Designing a minibinder for a DUF6950 family protein

The target is a DUF6950 family protein from Planctomycetia.

Target sequence: MTRTEGWEQLLNDHIERARDLVFQWGTTDCALWCAEWVTIATGEDFAEPWRGRYESEVELNALLVAMDLTGPADIADLALPRVAVAFAQRGDVVLWQNGLGICNGTHSHFLTERGVTRARTRDCTAAWQVR

Starting binder sequence: SPVPLSPGFAKKIRARFYAALDRLAAENGLELSPREKKQYQVRFIYDLVASGRHPEMSDEEILAAIEAFIREELAKKKRRLQ

The predicted pose of the binder on its target:
Amino acid sequence: MTRTEGWEQLLNDHIERARDLVFQWGTTDCALWCAEWVTIATGEDFAEPWRGRYESEVELNALLVAMDLTGPADIADLALPRVAVAFAQRGDVVLWQNGLGICNGTHSHFLTERGVTRARTRDCTAAWQVR
Amino acid sequence: SPVPLSPGFAKKIRARFYAALDRLAAENGLELSPREKKQYQVRFIYDLVASGRHPEMSDEEILAAIEAFIREELAKKKRRLQ
Repeated sequence: MTRTEGWEQLLNDHIERARDLVFQWGTTDCALWCAEWVTIATGEDFAEPWRGRYESEVELNALLVAMDLTGPADIADLALPRVAVAFAQRGDVVLWQNGLGICNGTHSHFLTERGVTRARTRDCTAAWQVR
Repeated sequence: SPVPLSPGFAKKIRARFYAALDRLAAENGLELSPREKKQYQVRFIYDLVASGRHPEMSDEEILAAIEAFIREELAKKKRRLQ
């Protein structure tokens, strides 16, 4: 129920490694990058039902419709409990402009098709607790 | 490329899935939260679409696949609880 020992450095490493990732739907996309962090931090593999099951945004959206889901917030809701954005801590998952990312304090990071981007954590529209 | 499910067909599958899940969970003395039920439904739809076989499956074959999936998943859950 708690994060693994040394999670702070593991978080730093995960964010830094993302700068070298090539975005790919169904392997290294915004949601699966977050899910891999959750596995690192807690040992829980929330990526398993999603990994390798779509290869494009179009395929993902078709799966979401088939499952009666609307977007990445619903994916996070299946895996993690909500927390108010004001209380998001380093390592929590956040939502900004319909993309999932990882909180790193005052800023949060997002793996996108253009690479890793940042937004202010306070500008995120939802957050999920990772413990 | 997997063939997507039409929204209407997906709705029928989901309804049949939840009905079978509720029945089989009750038969096994299991209580499932709404989140757990959704997680099972999501996994089944993933597997169905990923298989690529649903355009060729009859209604009877889809129902059988639903029941087989649920029986396997509930058996796993029972083993974890015991």

Nothing here is measured in a lab: every structure and every outcome is a computed prediction.

1. Q: If the binder carried Lys37→Ala, would its predicted binding get stronger? A: No, it would stay about the same. Neither side chain keeps contact with the target from this spot on the binder's second helix. The starting design remains the incumbent.

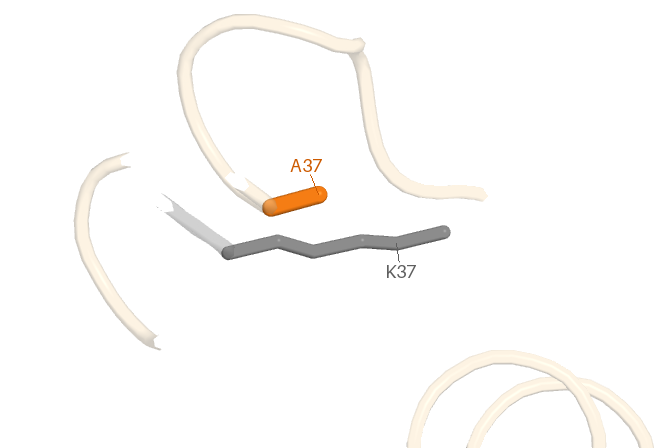
Lys37→Ala, with no target residue near enough to draw; close-ups show the old side chain in gray, the new in orange and target residues in blue. Throughout, dashed lines are the polar contacts of just the one model drawn; the text follows the consensus of the predictions, so the two can differ.

2. Q: What is the expected outcome of Phe69→His relative to the incumbent? A: Likely improved. Neither residue, on the binder's third helix, has a lasting contact with the target, so the contacts do not explain the gain. His69 is carried forward.

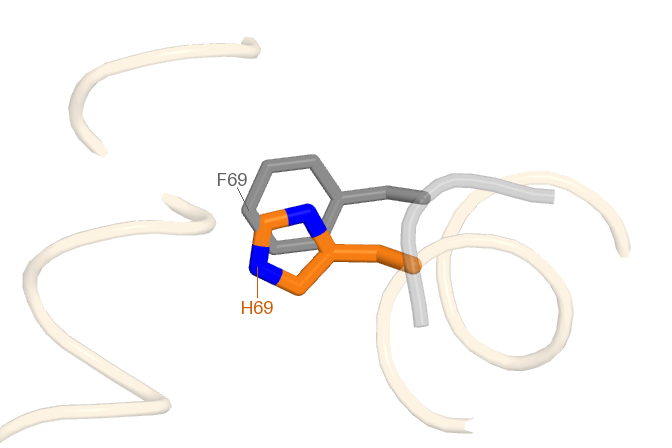
Phe69→His, with no target residue within drawing range.

3. Q: What's Arg35→Tyr likely to do to binding? A: Likely diminish it greatly. From the second helix, Arg35 hydrogen-bonds to the backbone of target Asp77 and Leu78. With tyrosine, the binder cannot be placed reliably. A stiff, neutral ring is probably a poor substitute for a flexible, positive hydrogen-bond donor.

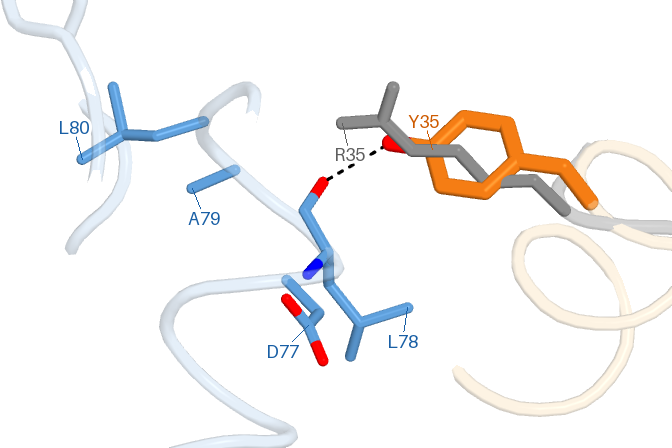
Arg35→Tyr beside target Asp77, Leu78, Ala79 and Leu80.

4. Q: Would Asn28→Glu strengthen predicted binding? A: No, it would stay about the same. This first-helix position holds no contact before or after, and small rearrangements elsewhere make no net difference. Asn28 stays.

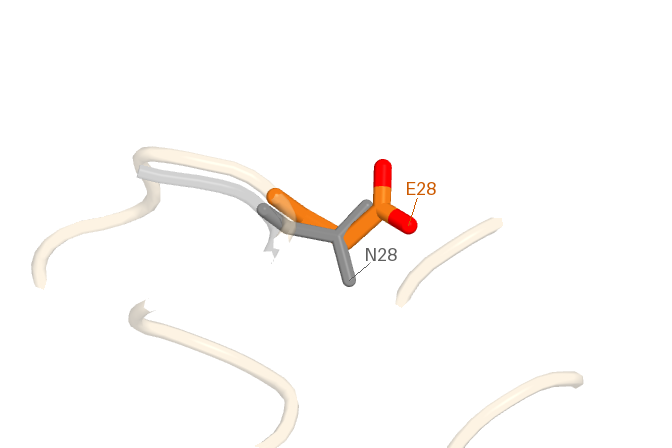
Asn28→Glu, with no target residue close enough to show.

5. Q: How is Glu60→Ala expected to compare with the incumbent? A: Likely comparable. Both residues, on the third helix, stay clear of the target. Binder Arg35 loses its hydrogen bond to target Leu78 at no evident cost. Glu60 stays.

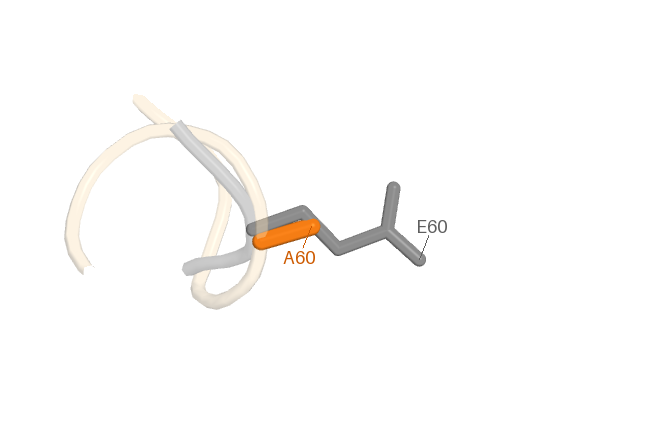
Glu60→Ala, with no target residue drawn.

6. Q: What's Arg43→Asn + Val49→Ile likely to do to binding? A: Likely enhance it. Both sit on the second helix. Arg43 grazes target Glu48 and Pro49, whereas Asn43 grazes Pro49 and Arg53. Val49 rests against target Leu63, while Ile49 only brushes Leu63 and Ala66. Binder Val42 gains contact with target Trp50, though some backbone hydrogen bonds disappear elsewhere. Removing a positive charge near target Arg53 may help, but this design cannot separate the mutations. Both enter the incumbent.

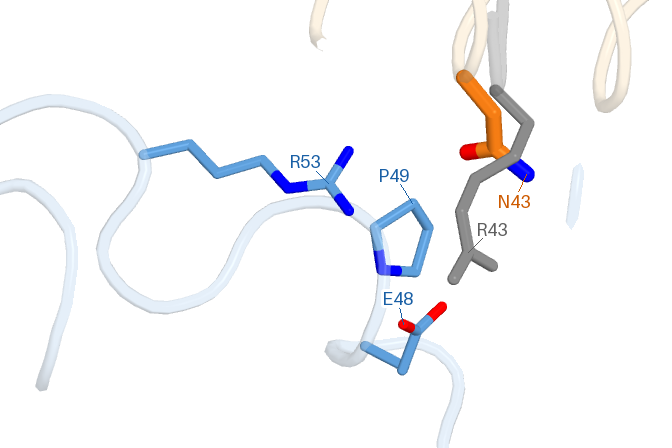
Arg43→Asn near target Glu48, Pro49 and Arg53.

7. Q: If the binder carried Tyr46→Arg, would its predicted binding get stronger? A: No, it would stay about the same. Tyr46, on the second helix, lies against target Arg53. Arginine keeps that contact and also meets target Pro49, hydrogen-bonding to its backbone. Repulsion from the like-charged Arg53 may cancel the benefit. Tyr46 stays.

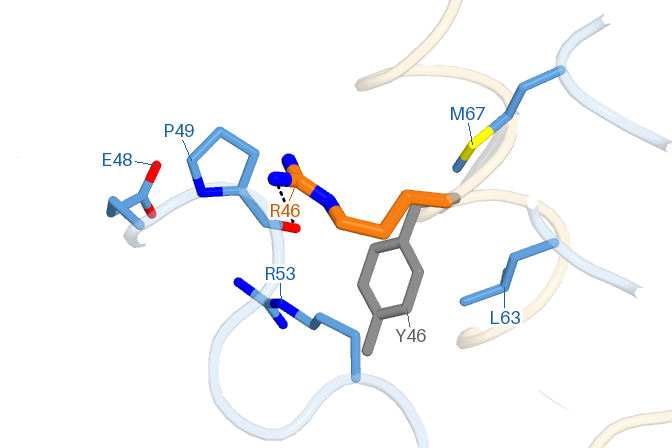
Arg46 replacing Tyr46 among target Glu48, Pro49, Arg53, Leu63 and Met67.

8. Q: What is the expected outcome of Lys38→Ile? A: Likely much impaired. Lys38, on the second helix, lies along target Leu69 and Leu78, hydrogen-bonds to the backbone of Met67 and Asp68, and forms a salt bridge with Asp68. Isoleucine offers only nonpolar contact, with target Pro49 and Leu78. The binder shifts, and its Arg14 loses hold of target Ala66 and Met67. Lysine's amino group appears to fix the binder's position.

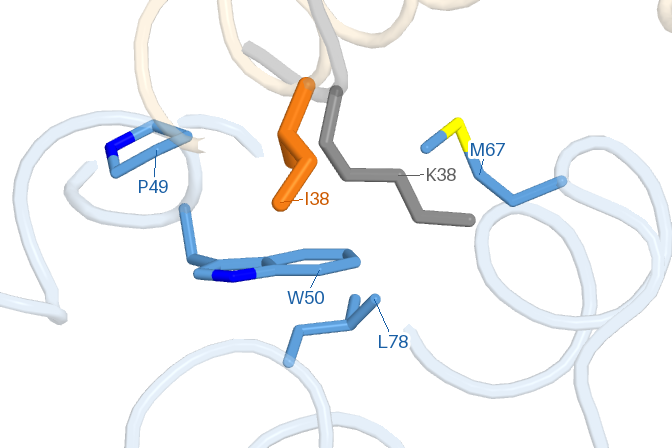
Lys38→Ile with target Pro49, Trp50, Met67 and Leu78, the old binder overlaid on the new pose.

9. Q: What's Leu5→Met likely to do to binding? A: Likely nothing. Leu5, in the binder's opening loop, only skims target Ala66, and methionine makes no lasting contact. This edge of the interface seems to contribute little. Leu5 stays.

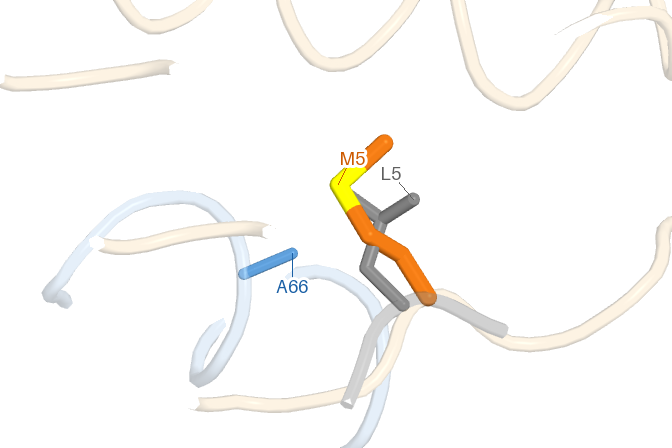
Leu5→Met beside target Ala66.

10. Q: Would Lys38→Trp + Gln39→Trp strengthen predicted binding? A: No, it would weaken sharply, with no dependable binding position found. The pair removes Lys38's polar bonds to target Met67 and Asp68 and replaces neighboring Gln39, which leans on target Pro49. The bulky rings may also crowd the interface. Blame cannot be divided, though losing Lys38 alone is already costly in design 8.

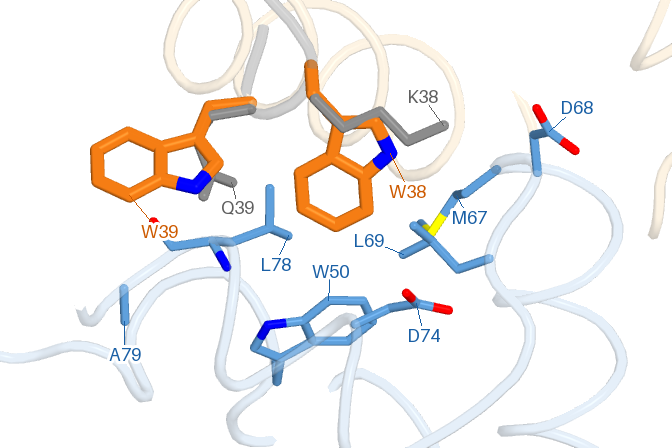
Lys38→Trp + Gln39→Trp overlaid on the earlier pose, near target Trp50, Met67, Asp68, Leu69 and Leu78.

11. Q: How is Ala10→Glu expected to compare with the incumbent? A: Likely far worse. Ala10, on the first helix, fits against target Ala66. With glutamate, the placement of the binder becomes uncertain. Such a close nonpolar contact probably leaves no room for a long, charged side chain.

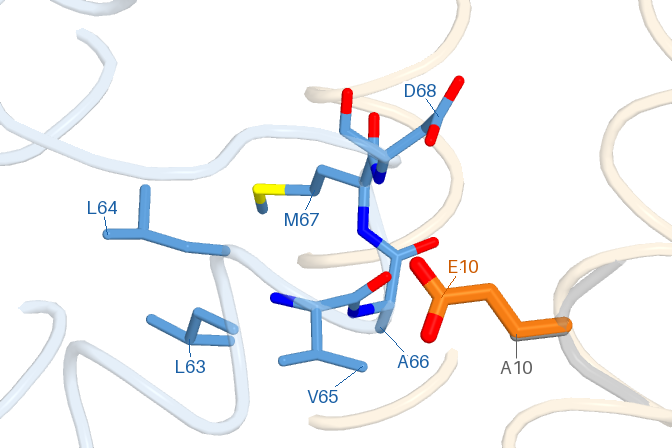
Ala10→Glu overlaid on the earlier pose, beside target Leu63 through Asp68.

12. Q: What's Arg14→Gln likely to do to binding? A: Likely diminish it greatly. Arg14, also on the first helix, hydrogen-bonds to the backbone of target Ala66 and lies across Met67 and Asp68. Glutamine yields no trustworthy arrangement. The target's helix ends here, and the exposed carbonyls at such an end typically welcome a positive donor. Glutamine is shorter and uncharged.

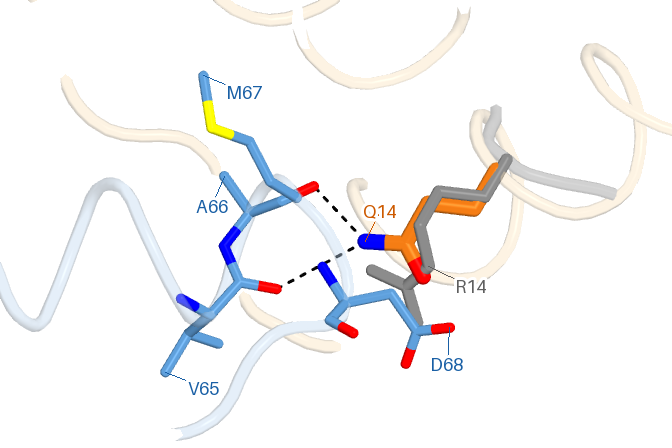
Arg14→Gln with target Val65, Ala66, Met67 and Asp68.

13. Q: If the binder carried Arg35→Gln, would its predicted binding get stronger? A: No, it would weaken instead. In the incumbent, Arg35 hydrogen-bonds to the backbone of target Asp77 and Leu80 and rests on Leu78. Glutamine bonds to the backbone of Asp77 and Leu78 but loses the close packing. Hydrogen bonding alone seems insufficient without arginine's reach or charge.

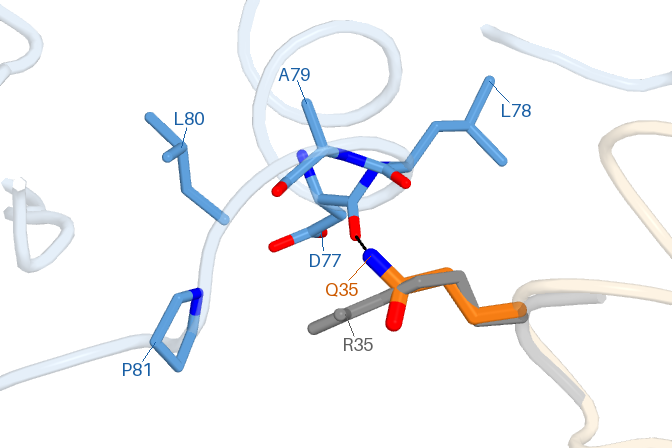
Arg35→Gln beside target Asp77 through Pro81.

14. Q: What is the expected outcome of Tyr46→Trp? A: Likely much impaired. Tryptophan extends tyrosine's contact with target Arg53 to Pro49, Leu63 and Met67, but binder Val42 loses touch with target Trp50. The larger ring may prop the helix away from its best fit, although the contacts alone hardly explain so large a drop.

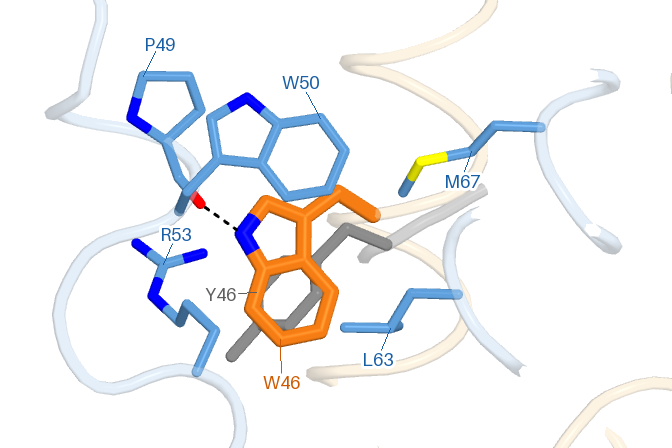
Tyr46→Trp among target Pro49, Trp50, Arg53, Leu63 and Met67.

15. Q: What's Lys38→Met likely to do to binding? A: Likely diminish it greatly. Methionine resembles lysine in shape but lacks the amino group that bonds to target Met67 and Asp68. It settles against target Pro49, Leu78 and Ala79. The binder shifts again, pulling its Ala10 and Arg14 off target Ala66. As with isoleucine, nonpolar contact apparently cannot replace the polar anchor.

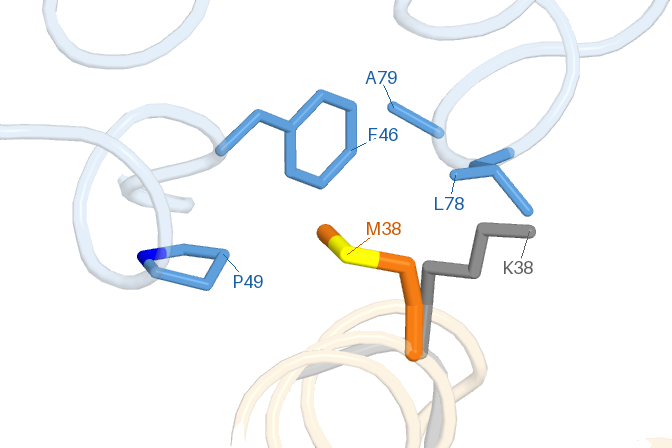
Lys38→Met with target Phe46, Pro49, Leu78 and Ala79, the old binder overlaid on the new pose.

16. Q: Would Arg35→His strengthen predicted binding? A: No, it would weaken substantially. Histidine touches target Leu78 and bonds to its backbone, but arginine's bonds to Asp77 and Leu80 vanish, as does binder Val42's contact with target Trp50. Both rings tried here fare worse than glutamine, suggesting that flexibility matters alongside charge.

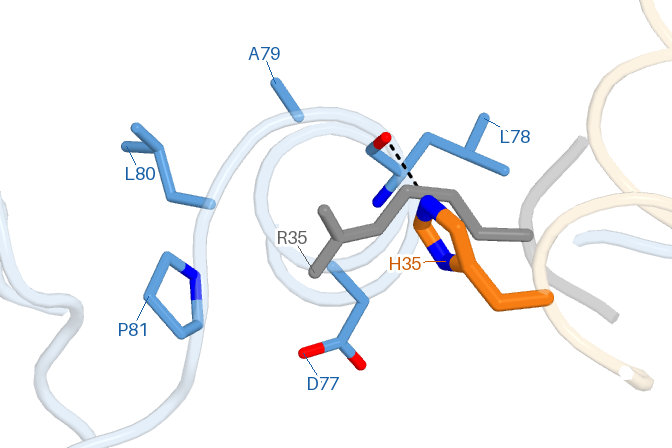
Arg35→His beside target Asp77 through Pro81.

17. Q: How is Gln39→Lys + Asn43→Ile expected to compare with the incumbent? A: Likely far worse. Gln39 rests on target Pro49, whereas lysine just brushes Leu78. Isoleucine gives up Asn43's light contact with target Pro49 and Arg53. Losing hold of Pro49 may matter, but neither mutation can be singled out.

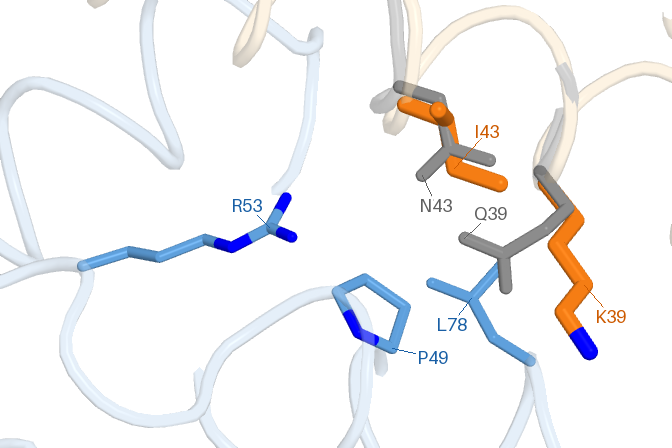
Gln39→Lys + Asn43→Ile near target Pro49, Arg53 and Leu78.

18. Q: What's Tyr46→Leu likely to do to binding? A: Likely enhance it. Where tyrosine meets only target Arg53, leucine nestles among Pro49, Trp50, Arg53, Leu63 and Met67, and its backbone hydrogen-bonds to Arg53. Binder Asp47 gains a salt bridge with that arginine. A compact hydrophobic side chain seems to fit this pocket better than the rings or arginine do. Binder Lys38 loses its bonds to target Asp68, so these appear dispensable here. Leu46 joins the incumbent.

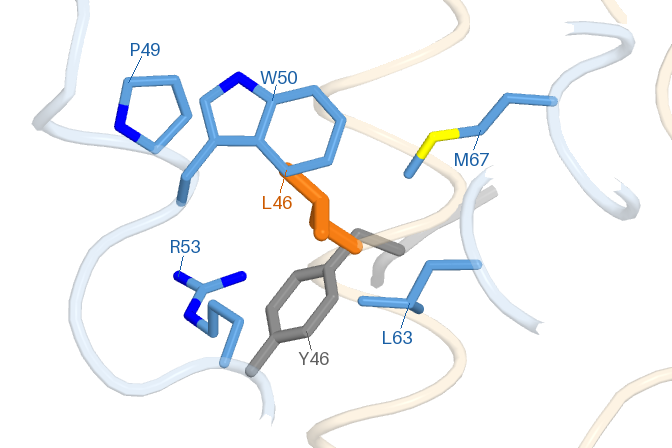
Tyr46→Leu among target Pro49, Trp50, Arg53, Leu63 and Met67.

19. Q: If the binder carried Ile49→Val, would its predicted binding get stronger? A: Yes, it would. Both side chains touch target Leu63, but with valine, binder Ala50 also reaches target Arg53, perhaps because the helix sits closer. This restores the starting residue and hints that Asn43 drives the gain in design 6, although position 46 has changed since. Val49 is kept.

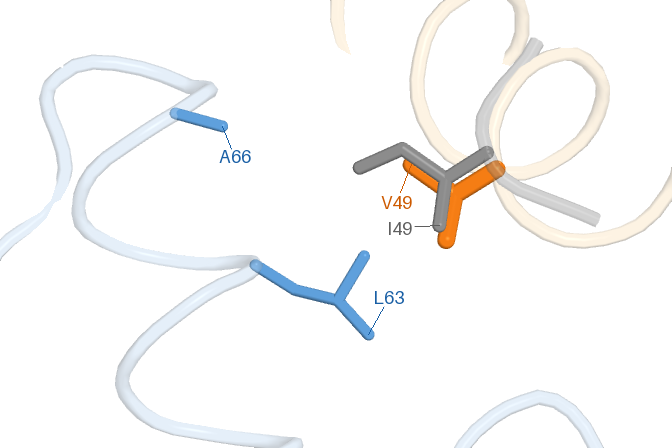
Ile49→Val beside target Leu63 and Ala66.

The best design overall carries Arg43→Asn + Tyr46→Leu + Phe69→His. It is predicted to bind far better than the starting design, with a confidently modelled interface.

Final binder sequence: SPVPLSPGFAKKIRARFYAALDRLAAENGLELSPREKKQYQVNFILDLVASGRHPEMSDEEILAAIEAHIREELAKKKRRLQ

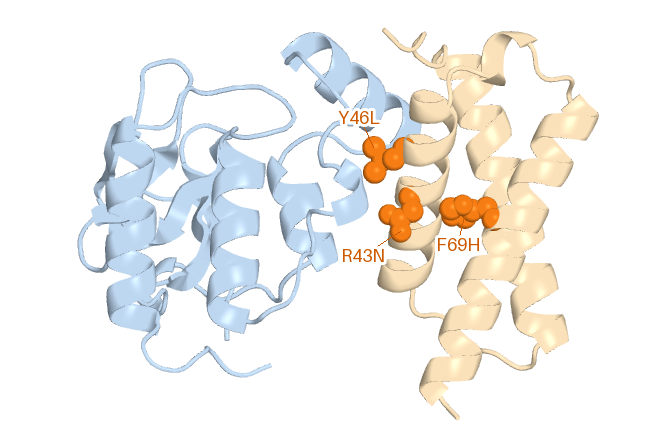
The final complex, with the target in pale blue, the binder in pale orange and side chains that differ from the start as orange spheres.

For this target, the predictions favor long, positive side chains that hydrogen-bond to its backbone: binder Arg14 at target Ala66, Lys38 at Met67, and Arg35 around Leu78. They also favor modestly sized nonpolar residues: binder Ala10 against target Ala66, Val42 against Trp50 and Met67, Ile45 against Ala66 and Met67, Val49 against Leu63, and Leu46 in the pocket between Pro49 and Met67. At the rim, the best design sets binder Asn43 against target Pro49 and pairs Asp47 with target Arg53. Binder His69 is favored for reasons the contacts do not reveal.

The predictions argue against neutral replacements at binder positions 14, 35 and 38, glutamate at 10, tryptophan at 46, and lysine at 39 combined with isoleucine at 43. The mutations tried at 5, 28, 37 and 60 make little predicted difference.